# Changing a minibinder against the archaeal protein ENO35_04000

Target sequence, UPF0147 protein ENO35_04000: MSKAEEELRAVIEVFDDLIGDQSIPRNLRKVITETKEKLMSKKDSLDLRIASAIFALEDLVNDPSLPIHARSSIFTIIGKLESISSSLS

Starting minibinder, 89 residues: PSEEEVEEVKEEIEEILDILFELAEKLEELAPNVSESDRKQIENLVITVESFDSDFYNVPLSYKKLEDLKIAAGALKRVMEKFLAKLEQ

The predicted pose of the binder on its target:
């Protein structure tokens, strides 16, 4: 398993914690789930999947109904994805 | 993890938090002169900075959680830098 795949699995664990967080409104948890599924789909290159996920997550943190504690987790995901993307170049 | 490794991560987080508050001040200076939507985003970012600061100083964090916070704070810094650059155009 490549280092990038290992790091991606760590990101997925944070996604799963968020998806299980009942304090997050259901419609936002659906966005998080869809973002995770697209990231895992392997239909596009990893670079493209990461860029799409970061874009969606940056849009998500602008939503005022997102609880403040969930923002920390979302930014952790963004930062980890940026690190993975940087290592691919 | 060694005591030195924990202290190093904490110092890195402190440096990033200082930068985040500087960015927050710059954004707040612009707030009277931007759109309502951008003003709401400034408020969201400032609250997020305050939340990260509180987590760092007020929550006993494991080493893994400290590393995650450092990563999240770095991502928040980059998001705030991009937003500030957008507003200053």

The site was a mostly helical face of the target. The binder's helix 2 met target N62, I68, R71 and S72, while helix 3 ran across target T76, I78, G79 and K80 and formed salt bridges with target E58, K80 and E82. Both helices touched target F75.

All structures and binding effects here were computed, and none were measured. Each round changed the parent sequence, meaning the best design so far. Residues belong to the binder unless labelled as the target's.

## Round 1: N44M+I47S+T48F

With N44M+I47S+T48F, predicted binding got much worse. In helix 2, M44 and F48 found nonpolar contacts but gave up the hydrogen bonds to target R71, and serine lost the contact of I47 with target I68. The added bulk apparently did not compensate.

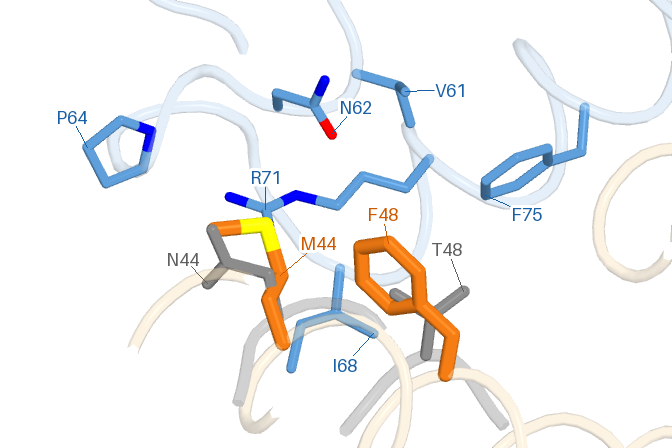
N44M and T48F near target R71 and F75, with old side chains gray, new ones orange and target residues blue. These views use one predicted model apiece and draw its polar contacts as dashes; the text goes by what most predictions agree on, which may be fewer bonds.

## Round 2: I71M+L76I+V79N

The binder carrying I71M+L76I+V79N was predicted to associate less favorably than the parent. In helix 3, M71 traded target T76 for target S83, while I76 stayed against target F75. N79 hydrogen-bonded to target N62, but its polar amide may have suited the neighboring aromatic ring less well than valine.

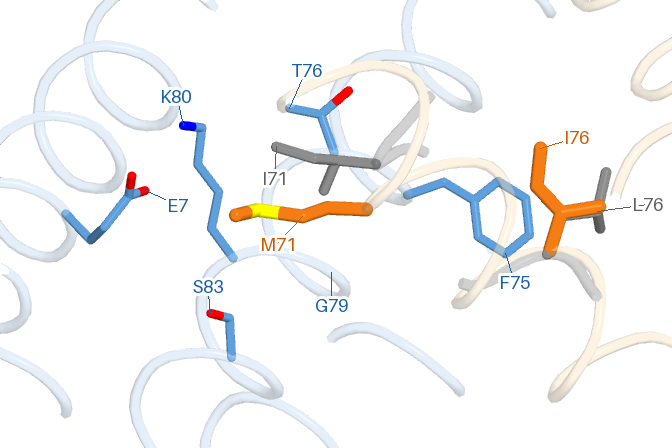
I71M and L76I with target F75, T76, G79, K80 and S83.

## Round 3: T48I+D68Y+R78E

Under T48I+D68Y+R78E, computed affinity fell sharply, and the binder could not be placed reliably. The changes removed the hydroxyl that bonded to target R71 and the charges that paired with target K80 and E82. E78 may also have repelled that glutamate.

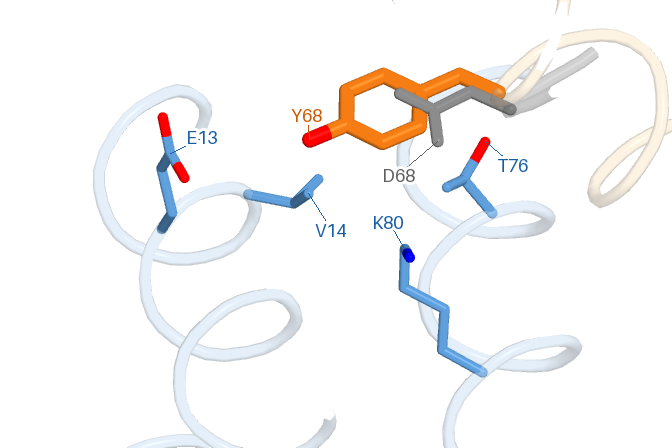
D68Y with target T76 and K80.

## Round 4: F52N+L76F+K82R

Predicted binding after F52N+L76F+K82R was greatly reduced, with no dependable bound arrangement. F52 and L76 had both rested against target F75, so making one polar and the other bulkier plausibly spoiled the fit. R82 retained the charge that had paired with target E58.

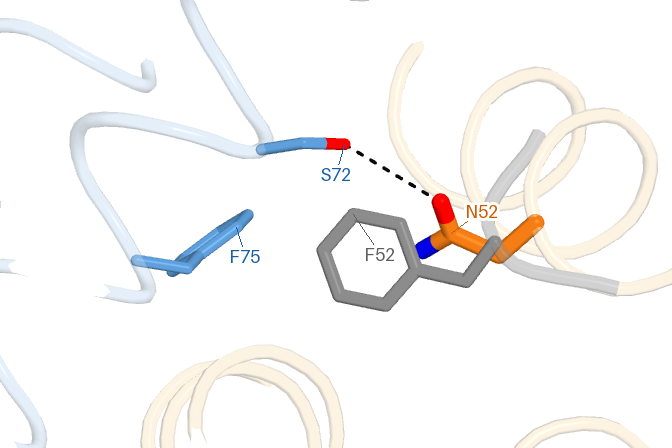
F52N with target S72 and F75.

## Round 5: F52L+A72N+A75G

When it came to F52L+A72N+A75G, modelled binding became far worse and the binder's position uncertain. All three original residues had touched target F75. Asparagine brought polarity to this nonpolar patch, and glycine may have loosened helix 3.

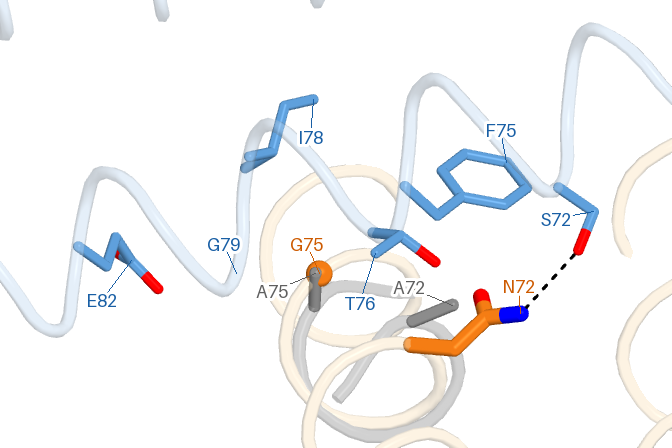
A72N and A75G with target F75, T76 and I78.

## Round 6: Q41F+A72L+V79N

For Q41F+A72L+V79N, the computed association was strongly disfavored relative to the parent, and no trustworthy complex emerged. Phenylalanine could not reproduce the hydrogen bond from Q41 to target N62. Leucine may have been too large for the space A72 occupied against target F75 and T76.

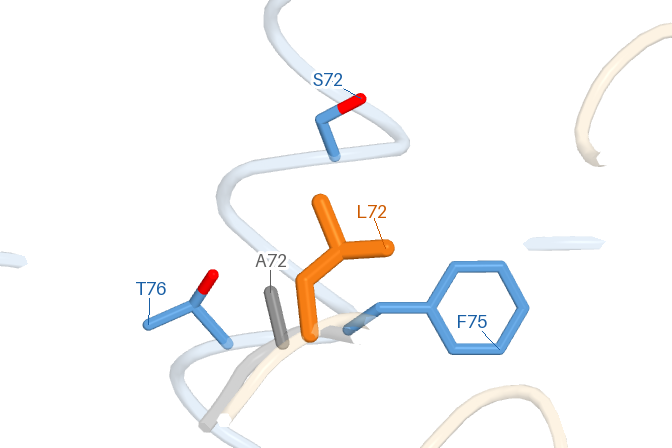
A72L with target S72, F75 and T76.

## Round 7: I71L+A72K+R78Y

Under I71L+A72K+R78Y, predicted affinity dropped steeply. The binder shifted, L71 only grazed the target, and helix 2 lost contacts with target I68 and R71. K72 and Y78 hydrogen-bonded to target S72 and E58, respectively, but evidently did not offset these losses and the missing salt bridge to target E82.

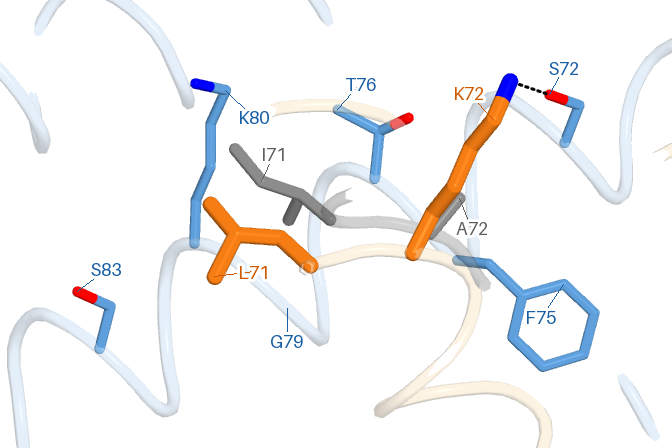
I71L and A72K with target S72, F75, T76, G79 and K80.

## Round 8: I71L+L76K+R78Q

Modelled binding after I71L+L76K+R78Q was much weaker, and the docking was unreliable. Lysine put a charge where L76 had met target F75, which is probably costly beside a covered nonpolar surface. Neutral Q78 could not form the salt bridge to target E82.

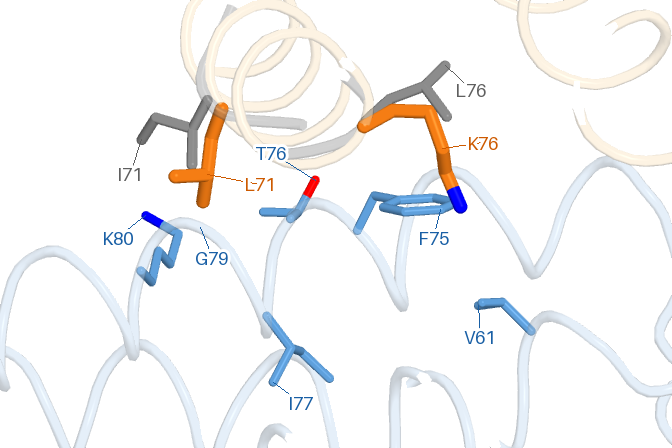
I71L and L76K, with the variant laid onto the earlier design's pose, near target F75, T76, G79 and K80.

## Round 9: Q41N+N44S+F52L

With Q41N+N44S+F52L, predicted binding got far worse. Each change shrank a helix 2 side chain. N41 and S44 merely brushed target N62 and R71, losing the earlier hydrogen bonds, and L52 no longer reached target F75. Insufficient reach was a likely problem.

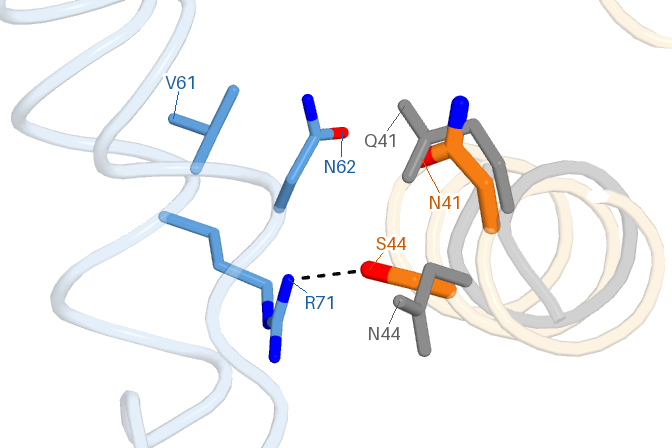
N44S and Q41N with target V61, N62 and R71.

## Round 10: A75S+L76T+R78H

The binder carrying A75S+L76T+R78H was heavily disfavored in the prediction, without a well-defined placement. Hydroxyls replaced nonpolar groups beside target F75 and I78, where they may have lacked partners. Histidine, shorter and mostly neutral, was a doubtful substitute for arginine opposite target E82.

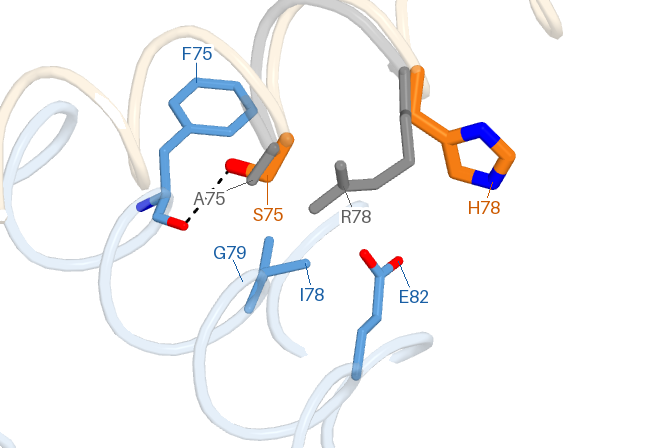
A75S and R78H with target F75, I78, G79 and E82.

## Round 11: S51N+A75L+R78N

Under S51N+A75L+R78N, computed affinity went far down, and the bound geometry was unresolved. S51, in helix 2, had only skimmed target I68. Likelier causes were leucine crowding the space A75 filled against target F75 and I78, and the loss of the charge at 78.

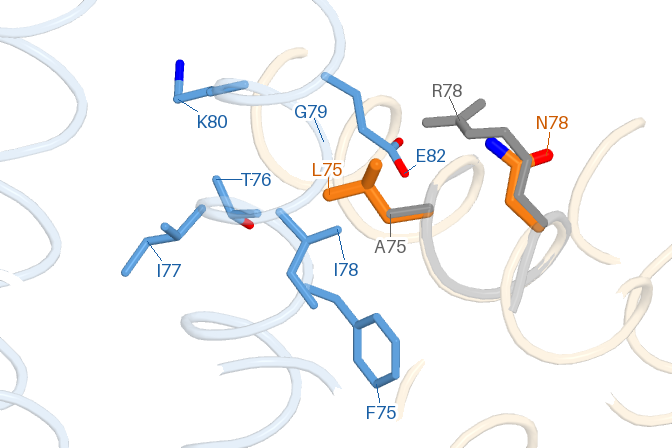
A75L and R78N, with the variant superimposed on the earlier design's pose, near target F75, I78 and E82.

## Round 12: F52L+A72I+A75K

Predicted binding after F52L+A72I+A75K was severely reduced, with no credible docking. Both alanines had sat close against target F75. Branched isoleucine and long, charged lysine probably kept the helices from approaching as closely.

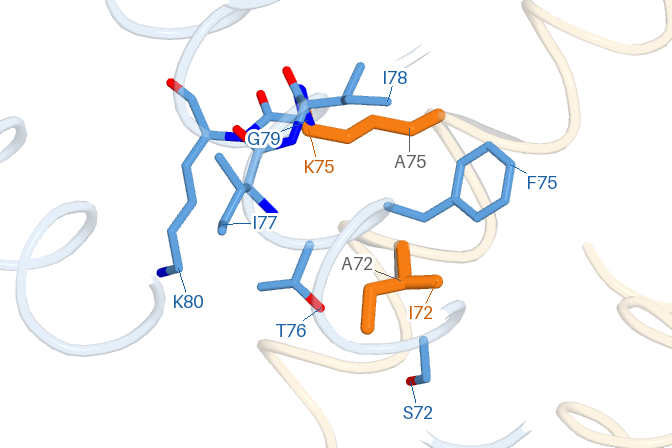
A75K and A72I, with the variant overlaid on the earlier design's pose, near target F75, T76 and I78.

## Round 13: F52L+D55S+K82H

When it came to F52L+D55S+K82H, modelled binding worsened greatly. L52 touched target S72 but again missed target F75, suggesting that the ring's reach mattered. S55, in helix 2, lost a faint contact with target S72, and H82 dropped the salt bridge to target E58.

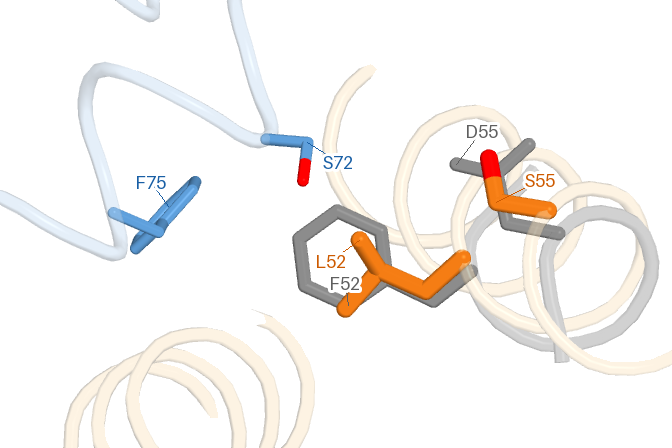
F52L and D55S with target S72 and F75.

## Round 14: N44D+S51W+D68S

For N44D+S51W+D68S, the predicted association was far less favorable than the parent's, and the binder's placement was doubtful. Aspartate near target R71 might seem attractive, but it arrived with a bulky tryptophan near target I68 and the loss of the salt bridge to target K80. Their effects could not be separated.

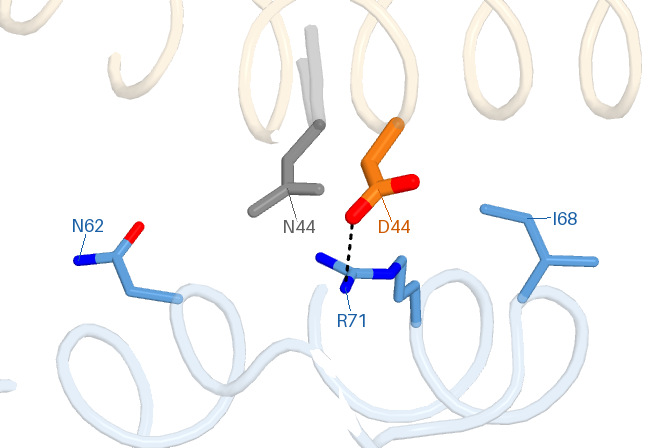
N44D with target N62, I68 and R71.

## Round 15: E5D+D68N+K82R

Under E5D+D68N+K82R, predicted affinity went up, and this became the parent sequence. Position 5, in helix 1, had no lasting target contact before or after. N68, similar in shape to aspartate, stayed against target T76 with its backbone hydrogen bond but lost the salt bridge to target K80. R82 kept the pairing with target E58. These contacts did not explain the gain.

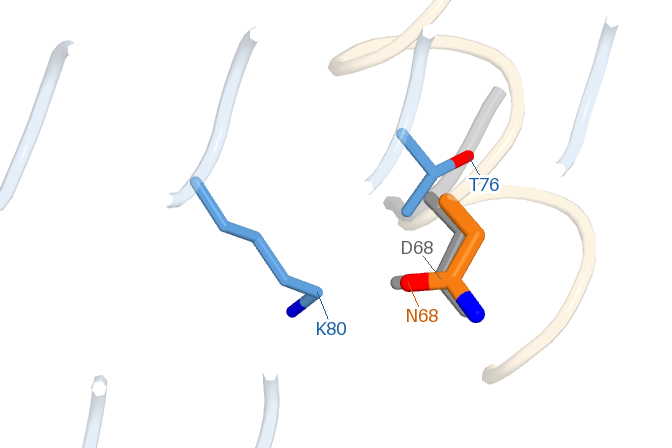
D68N with target T76 and K80.

## Round 16: I47V+N68Y+I71S

Computed binding after I47V+N68Y+I71S was far below the new parent's, and the binder sat differently. V47 scarcely reached target I68. Y68 left target T76 for target K80 and S83, while S71 retained only target G79. Losing the fit around target T76 may have displaced helix 3.

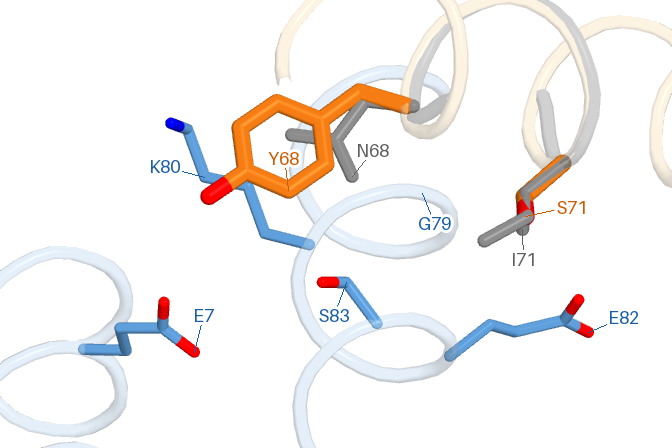
N68Y and I71S, with the old binder laid onto the new pose, near target G79, K80 and S83.

## Round 17: Q41K+N44L+V79F

With Q41K+N44L+V79F, predicted binding got better, and these changes were kept. K41 lay against target N62 without the former hydrogen bond. L44 exchanged hydrogen bonds with target V61 and R71 for contact with target P64, and T48 also let go of target R71. F79 added target V61 to valine's contacts with target E58 and F75. Broader nonpolar coverage may have outweighed the lost bonds, though no change was tested alone.

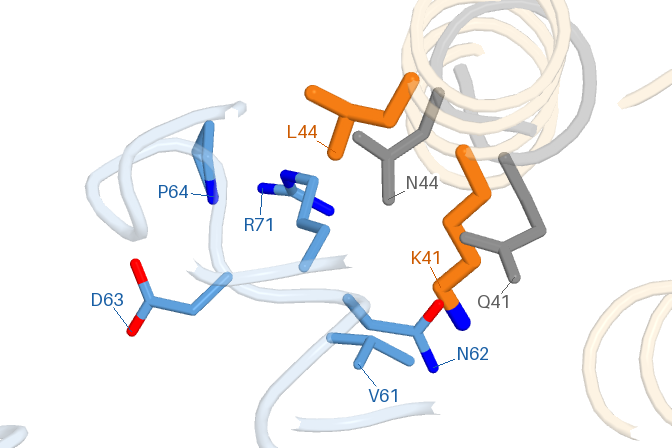
N44L and Q41K with target V61, N62, P64 and R71.

## The final design

The best design carried E5D+Q41K+N44L+D68N+V79F+K82R. It was predicted to bind far better than the start, with a confidently modelled interface.

Final sequence: PSEEDVEEVKEEIEEILDILFELAEKLEELAPNVSESDRKKIELLVITVESFDSDFYNVPLSYKKLENLKIAAGALKRFMERFLAKLEQ

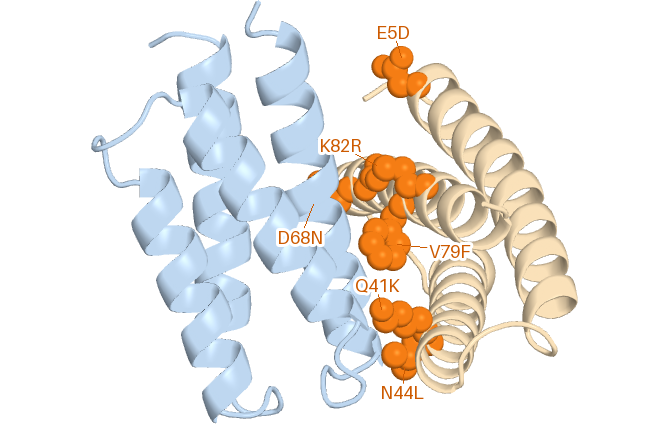
The final complex, with the target pale blue, the binder pale orange and side chains that differ from the start as orange spheres.

## What the target wants from a binder

The predictions favored a close nonpolar fit around target F75: aromatic F52 and F79, aliphatic L76, and small A72 and A75. Around that center, they favored I47 against target I68, I71 across target T76, G79 and K80, and a compact residue such as N68 at target T76. Arginines at 78 and 82 supplied positive charges for target E82 and E58.

The best design also placed K41 against target N62 and L44 against target P64. It did without the hydrogen bonds to target R71 and the salt bridge to target K80.

The predictions disfavored designs that replaced either central alanine, shrank F52 or the isoleucines, made 76 or 79 polar, put tyrosine at 68, or removed the positive charge at 78 or 82. Because changes always came in groups, these preferences remain inferences.